Designing a minibinder against a bacterial 3'-kinase

The target is a bacterial 3'-kinase: MREPPTFPRQWEIASADLLDETFSSLIWKVARDDGSIAVVKDVKLFDDMQDELRGAHLLAWRRGNGLVRLLGQDGNRMLLEFAGERHLSENLDEQSDIVATDIAADIMQRLHASSEDAPPAALQPLAERFSSLFAKAGQDRLAEDSAPYVEAVTVAQRLLDAPCGALPLHGDLHHDNILFGPRGWLAIDPKGVLGDPGFDAANLFYNPLDRDDLCLAPERIAGMAETFSRTMKQDPRRLLDYAFAYGCLSAAWHREDGNIRDENRELAVAAAIRQVRRGF

The starting binder is: DDDDPDAVLYRHMREKAASERPGEASPGVLAFQDLTTRRSHSRRRARYRRRRGEEDETDEELRERFFRLLRERLPAEDLEEGEEAIRRRRRRRE

Folding the sequences together gives this model.
Amino acid sequence: MREPPTFPRQWEIASADLLDETFSSLIWKVARDDGSIAVVKDVKLFDDMQDELRGAHLLAWRRGNGLVRLLGQDGNRMLLEFAGERHLSENLDEQSDIVATDIAADIMQRLHASSEDAPPAALQPLAERFSSLFAKAGQDRLAEDSAPYVEAVTVAQRLLDAPCGALPLHGDLHHDNILFGPRGWLAIDPKGVLGDPGFDAANLFYNPLDRDDLCLAPERIAGMAETFSRTMKQDPRRLLDYAFAYGCLSAAWHREDGNIRDENRELAVAAAIRQVRRGF
Amino acid sequence: DDDDPDAVLYRHMREKAASERPGEASPGVLAFQDLTTRRSHSRRRARYRRRRGEEDETDEELRERFFRLLRERLPAEDLEEGEEAIRRRRRRRE
């Protein structure tokens, strides 16, 4: 059992319970002296610090619009608004998955809303998040099973050369990062990317995890593309292209890590996405 | 531990990344950023692999793999800068 660290006095924390431990962080549910509930995210020193620091900039900039509020920061510890405990990924069937897609679309609309404040300077350009895919394809052009990676590089390059704008993005949006609580549905754990908002929809096609019945279904893929296209005012073919390129990037990471089952799963969903794209 | 060569290398690369302008990241910083994003991605998937009953790496094994990959992918210049930072820290303690 982990004991909570000593938190800053100005945060006025009366008690803390460990809510979760991830590889990158300890997550504490805290009660403050005024009776309010908050979350402390305690980022482990050697893990994900760059993404977490960029994410904190986005949280501060969005001031709770679509995202939890950043209430305080002390080094690698963040005091965050309590978003709730019900994840968007929970208990989905075919019908409620359609509703979940509408919820995710609304979240992206709020995350991508214009602001009078200048966007954070430290966000990662989207092209840099694709660097591993570009490197992989350059190394593997002659390999027999490299065809999806070569195609994904072509697709990603086309998208990056002609973006539909550049906005602050969540960078890692998925059903496990959208929670229901006192302020309704809110996103958590942004990574702070700058680029075409179509990218923020990409990972949603691969989620929830362990739901290949949903993620491989052509009607689900098409319905998501139509919903996100309507909300973001982008060509559904572009959104499916981002989803394809992202899936191949993810697969390349899994291949290099030796996670063959995860690689194959990403490539299967990516192939289904390409097939649906052909019908648009 | 501040004396850990891995910790010194990590801090060096983090500071280098912070000093470079977005969109103008050096090859070493790009490799560093890719490995950190990839590690976060892989860790979320590890939770699901465990739910499927699959074996997975310990935290220490994952840490060791991260630094092995980092050293493999960093340009020689960045590796030398990291080694000099390690040597400089050791000299100050003596």

No experiment stands behind the structures or binding outcomes described here; all are predictions.

What does G23W/D34Y/R49Y do to the starting binder, the first reference? The G23 backbone hydrogen-bonds to target E128, D34 hydrogen-bonds to target W253, and R49 forms a salt bridge with target D262.

The combination is predicted to be highly damaging and is dropped. The binder cannot be placed reliably, so one can only infer that large aromatic rings suit at least one of these polar sites poorly.

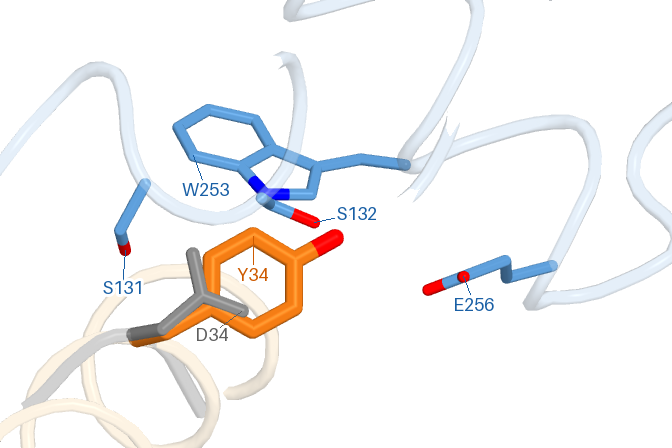
D34Y is overlaid on the reference pose, with the old side chain gray, the new one orange, and target residues including S132 and W253 blue. These views use one predicted model apiece and draw its polar contacts as dashes; the description keeps to bonds found in a majority of the models.

How does Y10R/T37I/Y48R fare? Y10 rests against target F46, T37 bonds to target D51 and touches W253, and Y48 bonds to target D176 while lying against L209 and D210.

By the model, this variant is far less likely to bind, and the reference stands. No dependable pose emerges; losing two aromatic contacts may contribute.

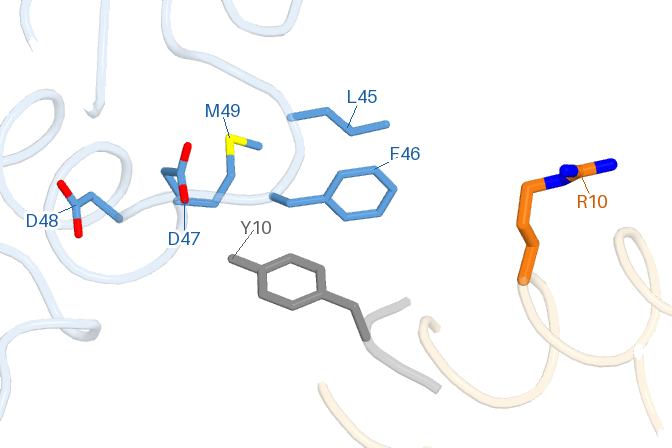
Y10R is overlaid on the reference pose near target F46 and D47.

What about T36Y/R45Y/R63M? T36 and R63 only graze target D48 and F46, respectively. R45, in the second helix, contacts target L209 and H254 and pairs with E266, but sits near the target's positive R265.

These mutations are predicted to be advantageous and make the new reference. Y45 lies against target L209, H254, D262 and E266, hydrogen-bonding to the last. Y36 meets target S24, M63 grazes target F23, and binder R14 gains a salt bridge to target D48. Tyrosine plausibly fills the site at 45 without charge repulsion, though its contribution is not isolated.

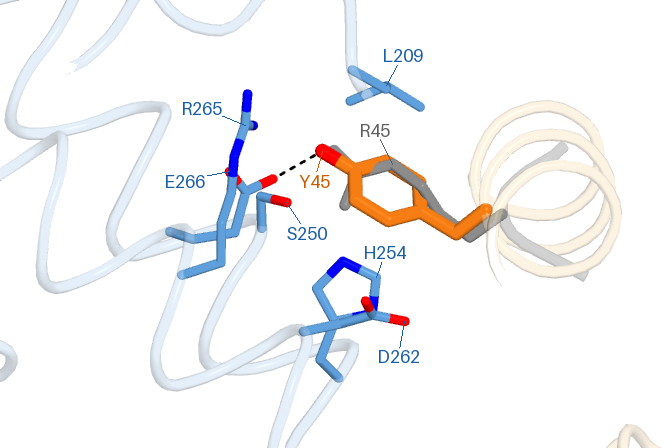
R45Y is shown with target L209, H254, R265 and E266.

What follows from P22A/R43Q/Y48M? Loop residue P22 touches target A122 and P125, R43 contacts target T22 and the E21 backbone, and Y48 still bonds to target D176.

The set is predicted to be tolerated, without gain, and is not kept. A22 loosens its contacts, while Q43 bonds to the target's F23 backbone. M48 still covers target L209 and D210, suggesting that packing matters more here than the hydroxyl.

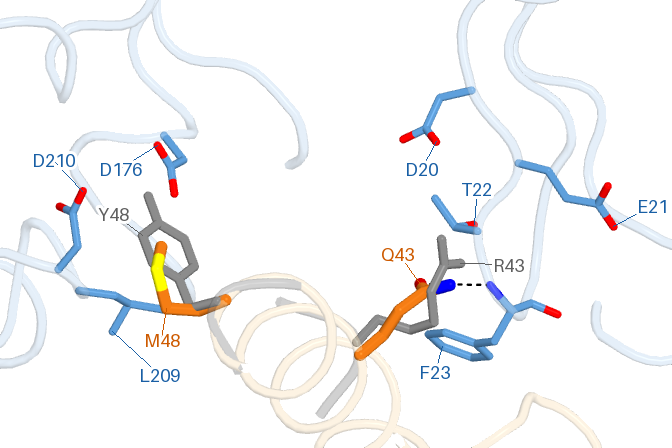
R43Q/Y48M is shown with target T22, F23, D176 and L209.

Does E15Q/R38M/E54I change anything? E15 has no lasting target contact, R38 lies on target W253 and pairs with E256 and D257, and E54 pairs with target R261.

Binding is about as likely as before, by the model, so the reference stays. M38 packs against the same three target residues, and I54 hardly reaches target R261. The lost salt bridges appear dispensable.

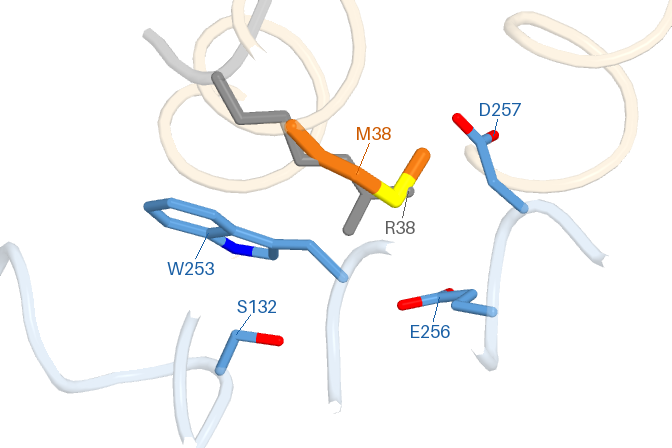
R38M appears beside target W253, E256 and D257.

What happens with Y10V/H41R/R52W? Y10 brushes target F46, H41 bonds to target S250 while nestling against W253 and H254, and R52 pairs with target D262.

This round is predicted to be severely damaging and is discarded. No reliable pose is found. Arginine may be too long for the histidine's niche, but either companion could be responsible.

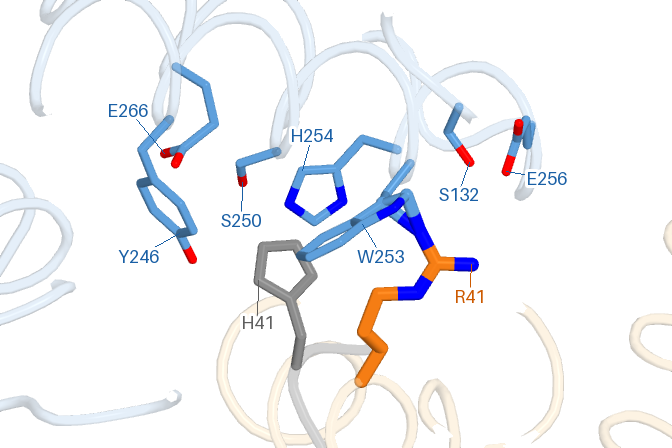
H41R is shown among target S250, W253 and H254.

And R14L/D34S/Y45R? R14 contacts target L45 and D48, D34 bonds to target S132, and Y45 sits among target L209, H254, D262 and E266.

The model makes this variant much less likely to bind, leaving the reference unchanged. L14 touches target Q50, S34 makes only faint contacts, and R45 again approaches target R265. Renewed repulsion and the lost hydrogen bond at 34 are plausible causes.

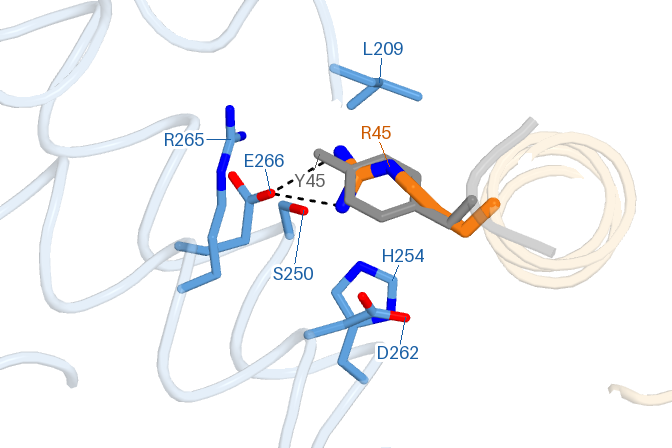
Y45R is drawn with target H254, R265 and E266.

Where does Y36T/R38Q/R39Y lead? Y36 touches target S24, R38 pairs with target E256 and D257, and R39 leans on target F23.

The result is more likely to bind, by the model, and becomes the reference. T36 has no lasting contact, Y39 lies against target F23, and Q38 hydrogen-bonds to target K136, E256, D257 and the W253 backbone. A neutral amide may suit this patch of mixed charge, and an aromatic ring may suit the phenylalanine, but the effects cannot be separated.

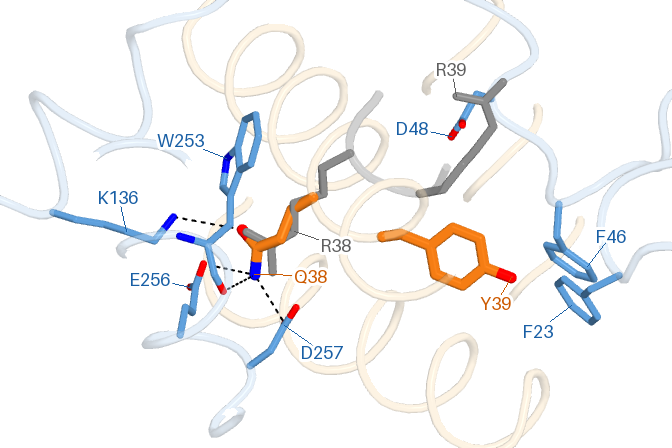
R38Q/R39Y is shown with target F23, K136, W253, E256 and D257.

What is the effect of A7I/Y39G/Y45N? A7 skims target F46, Y39 rests on target F23, and Y45 spans the target site from L209 to E266.

It is predicted to be strongly damaging, and nothing is carried forward. The binder adopts a different pose, with I7 and G39 scarcely touching the target. N45 bonds to target W253, H254 and D257 but leaves L209 and E266. The new bonds probably cannot replace the packing of two rings.

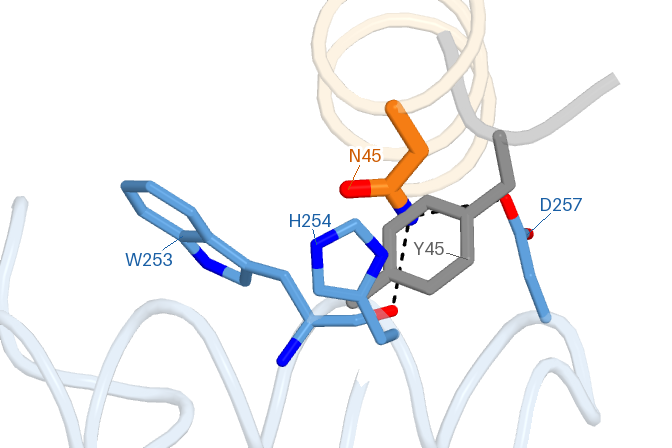
Y45N is shown near target W253, H254 and D257, with the old binder overlaid on the new pose.

How does Q33N/M63R/L69R compare? Q33 lightly touches target R54, Q124 and E128. In the binder's third helix, M63 meets target F23 and L69 meets target E256.

All three together are predicted to be tolerated, though the reference is retained. N33 and R63 keep similar contacts, while R69 adds salt bridges to target E256 and D257. Such pairs may only repay the cost of pulling charges out of water.

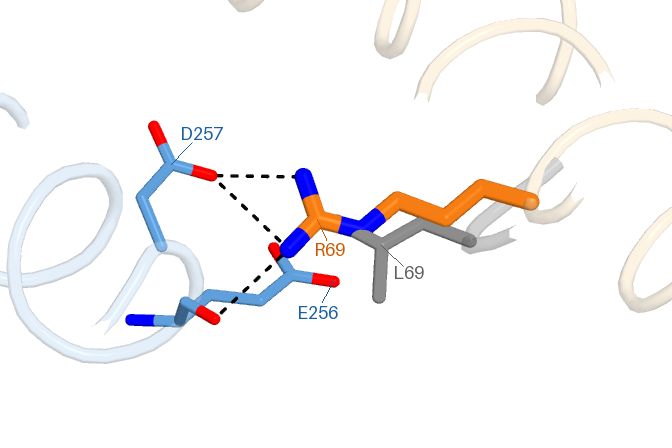
L69R appears with target E256 and D257.

What comes of R14L/S42K/Y48W? R14 now touches target M49, S42 bonds to target D257, and Y48 lies on target L209 and D210, bonding to the former's backbone.

Binding becomes far less likely, by the model, and the set is rejected. Without a trustworthy pose, crowding by the larger side chains at 42 and 48 is only a guess.

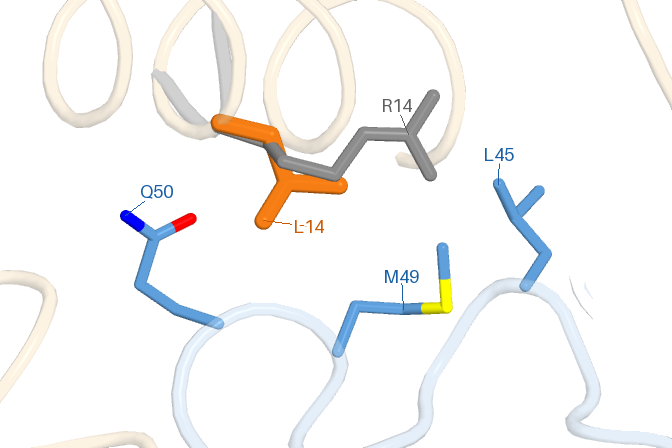
R14L is overlaid on the reference pose beside target L45, M49 and Q50.

What if the mutations are A25K/Q38G/E57S? Loop residues A25 and E57 graze target E128 and N259, respectively, while Q38 bonds to target K136, W253, E256 and D257.

They are predicted to be tolerated, with no advance on the reference, which stays. K25 and S57 make little or no contact, and G38 only brushes target W253. The glutamine's hydrogen bonds therefore seem inessential.

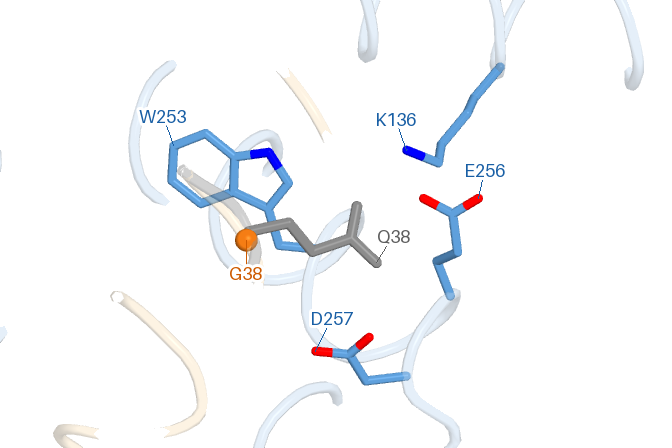
Q38G is shown with target K136, W253, E256 and D257.

How does the binder respond to Y10R/P22A/R73K? Y10 rests on target F46, P22 on target A122 and P125, and R73 pairs with target E256.

The round is predicted to be very damaging and is set aside. The pose shifts: K73 keeps its salt bridge, but R10 and A22 lose steady contact, and binder G23 and D34 lose their bonds to target E128 and W253. Since an earlier set containing P22A is tolerated, suspicion falls mainly on Y10R.

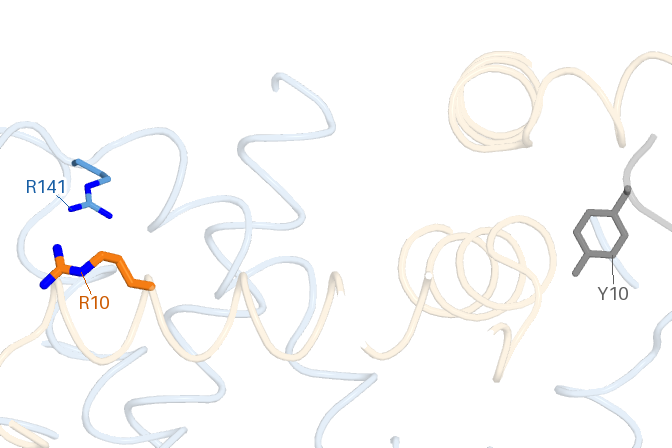
Y10R is shown with target R141, the old binder overlaid on the new pose.

What does Y10R/S40R/D59E bring? Y10 contacts target F46, whereas S40 and D59 have no regular target partner.

This variant is less likely to bind, by the model, and is not adopted. R10 lies against target F46 and D47, and E59 skims target T22 and F23. R40 pairs with target E52 but approaches the target's positive K191. Either that repulsion or the missing ring at 10 could explain the decline.

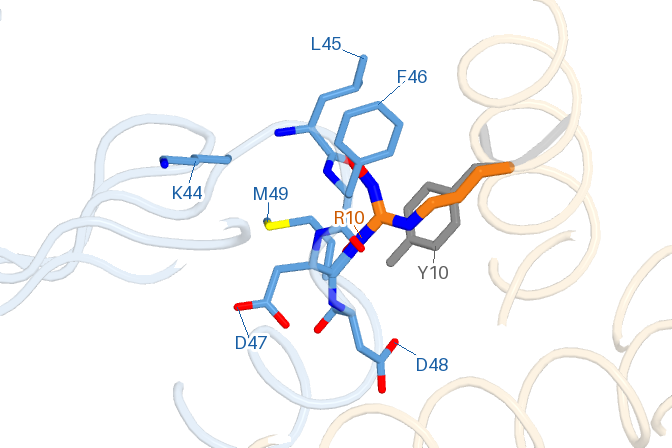
Y10R is drawn beside target F46 and D47.

How about Q38R/Y48R/E57D? Q38 bonds to the target patch around K136 and E256, Y48 covers target L209 and D210, and E57 grazes target N259.

The set is predicted to be damaging, so the reference holds. R38 pairs with target E256 and D257, R48 pairs with target D210, and D57 has no lasting contact. Binder H41 and L69 lose their packing on target H254 and E256, suggesting that the added charge pairs come at the expense of fit.

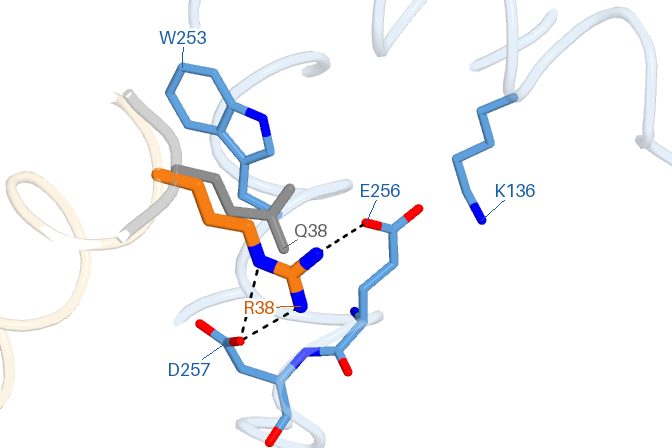
Q38R appears with target K136, W253, E256 and D257.

What results from P22A/Q38R/S42E? P22 touches target A122 and P125, and both Q38 and S42 hydrogen-bond to target D257.

By the model, binding is less likely, and the mutations are left behind. A22 makes only light contact, and R38 regains its salt bridges. E42 bonds to target H254 and N259 but brings a negative charge beside target D257. That repulsion may contribute, as may the loss of binder H41's packing on target H254 and binder R44's bond to target H174.

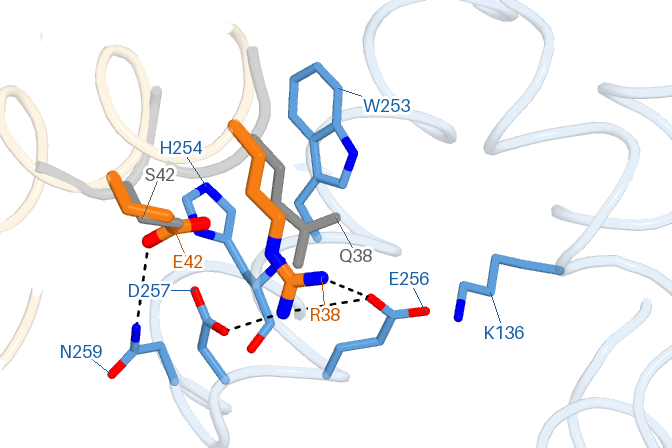
Q38R/S42E is shown with target H254, E256, D257 and N259.

The best design overall comes from the eighth round. It differs from the start by R38Q/R39Y/R45Y/R63M and is far more likely to bind, by the model.

Its sequence is: DDDDPDAVLYRHMREKAASERPGEASPGVLAFQDLTTQYSHSRRYARYRRRRGEEDETDEELMERFFRLLRERLPAEDLEEGEEAIRRRRRRRE

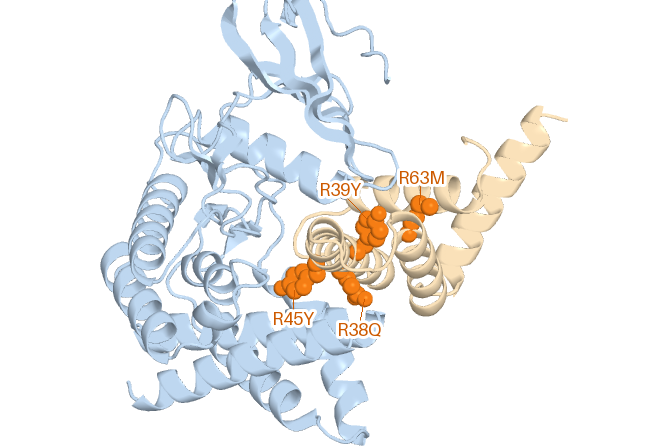
The whole final complex shows the target in pale blue and the binder in pale orange, with side chains that differ from the start as orange spheres.

What does this target want from a binder? Every round changes several residues, so preferences at single positions are inferences. The predictions favor an interface carried by the binder's second helix. They point to tyrosine at 45 against target L209, H254 and E266, tyrosine at 39 against target F23, and tyrosine or methionine at 48 over target L209. From the first helix, tyrosine at 10 is favored against target F46.

Among polar binder residues, the predictions favor keeping D34 by target S132 and K136, H41 by target S250 and W253, and the small S42 by target D257. Binder R44 pairs with target D176, though no round tests it. Position 38 accepts neutral side chains of quite different sizes.

The predictions argue against arginine at binder positions 10, 38, 41, 45 and 48, long charged side chains at 42, and giving up aromatic packing at 39 and 45. Although this target surface offers many acidic residues, extra salt bridges bring no consistent predicted gain.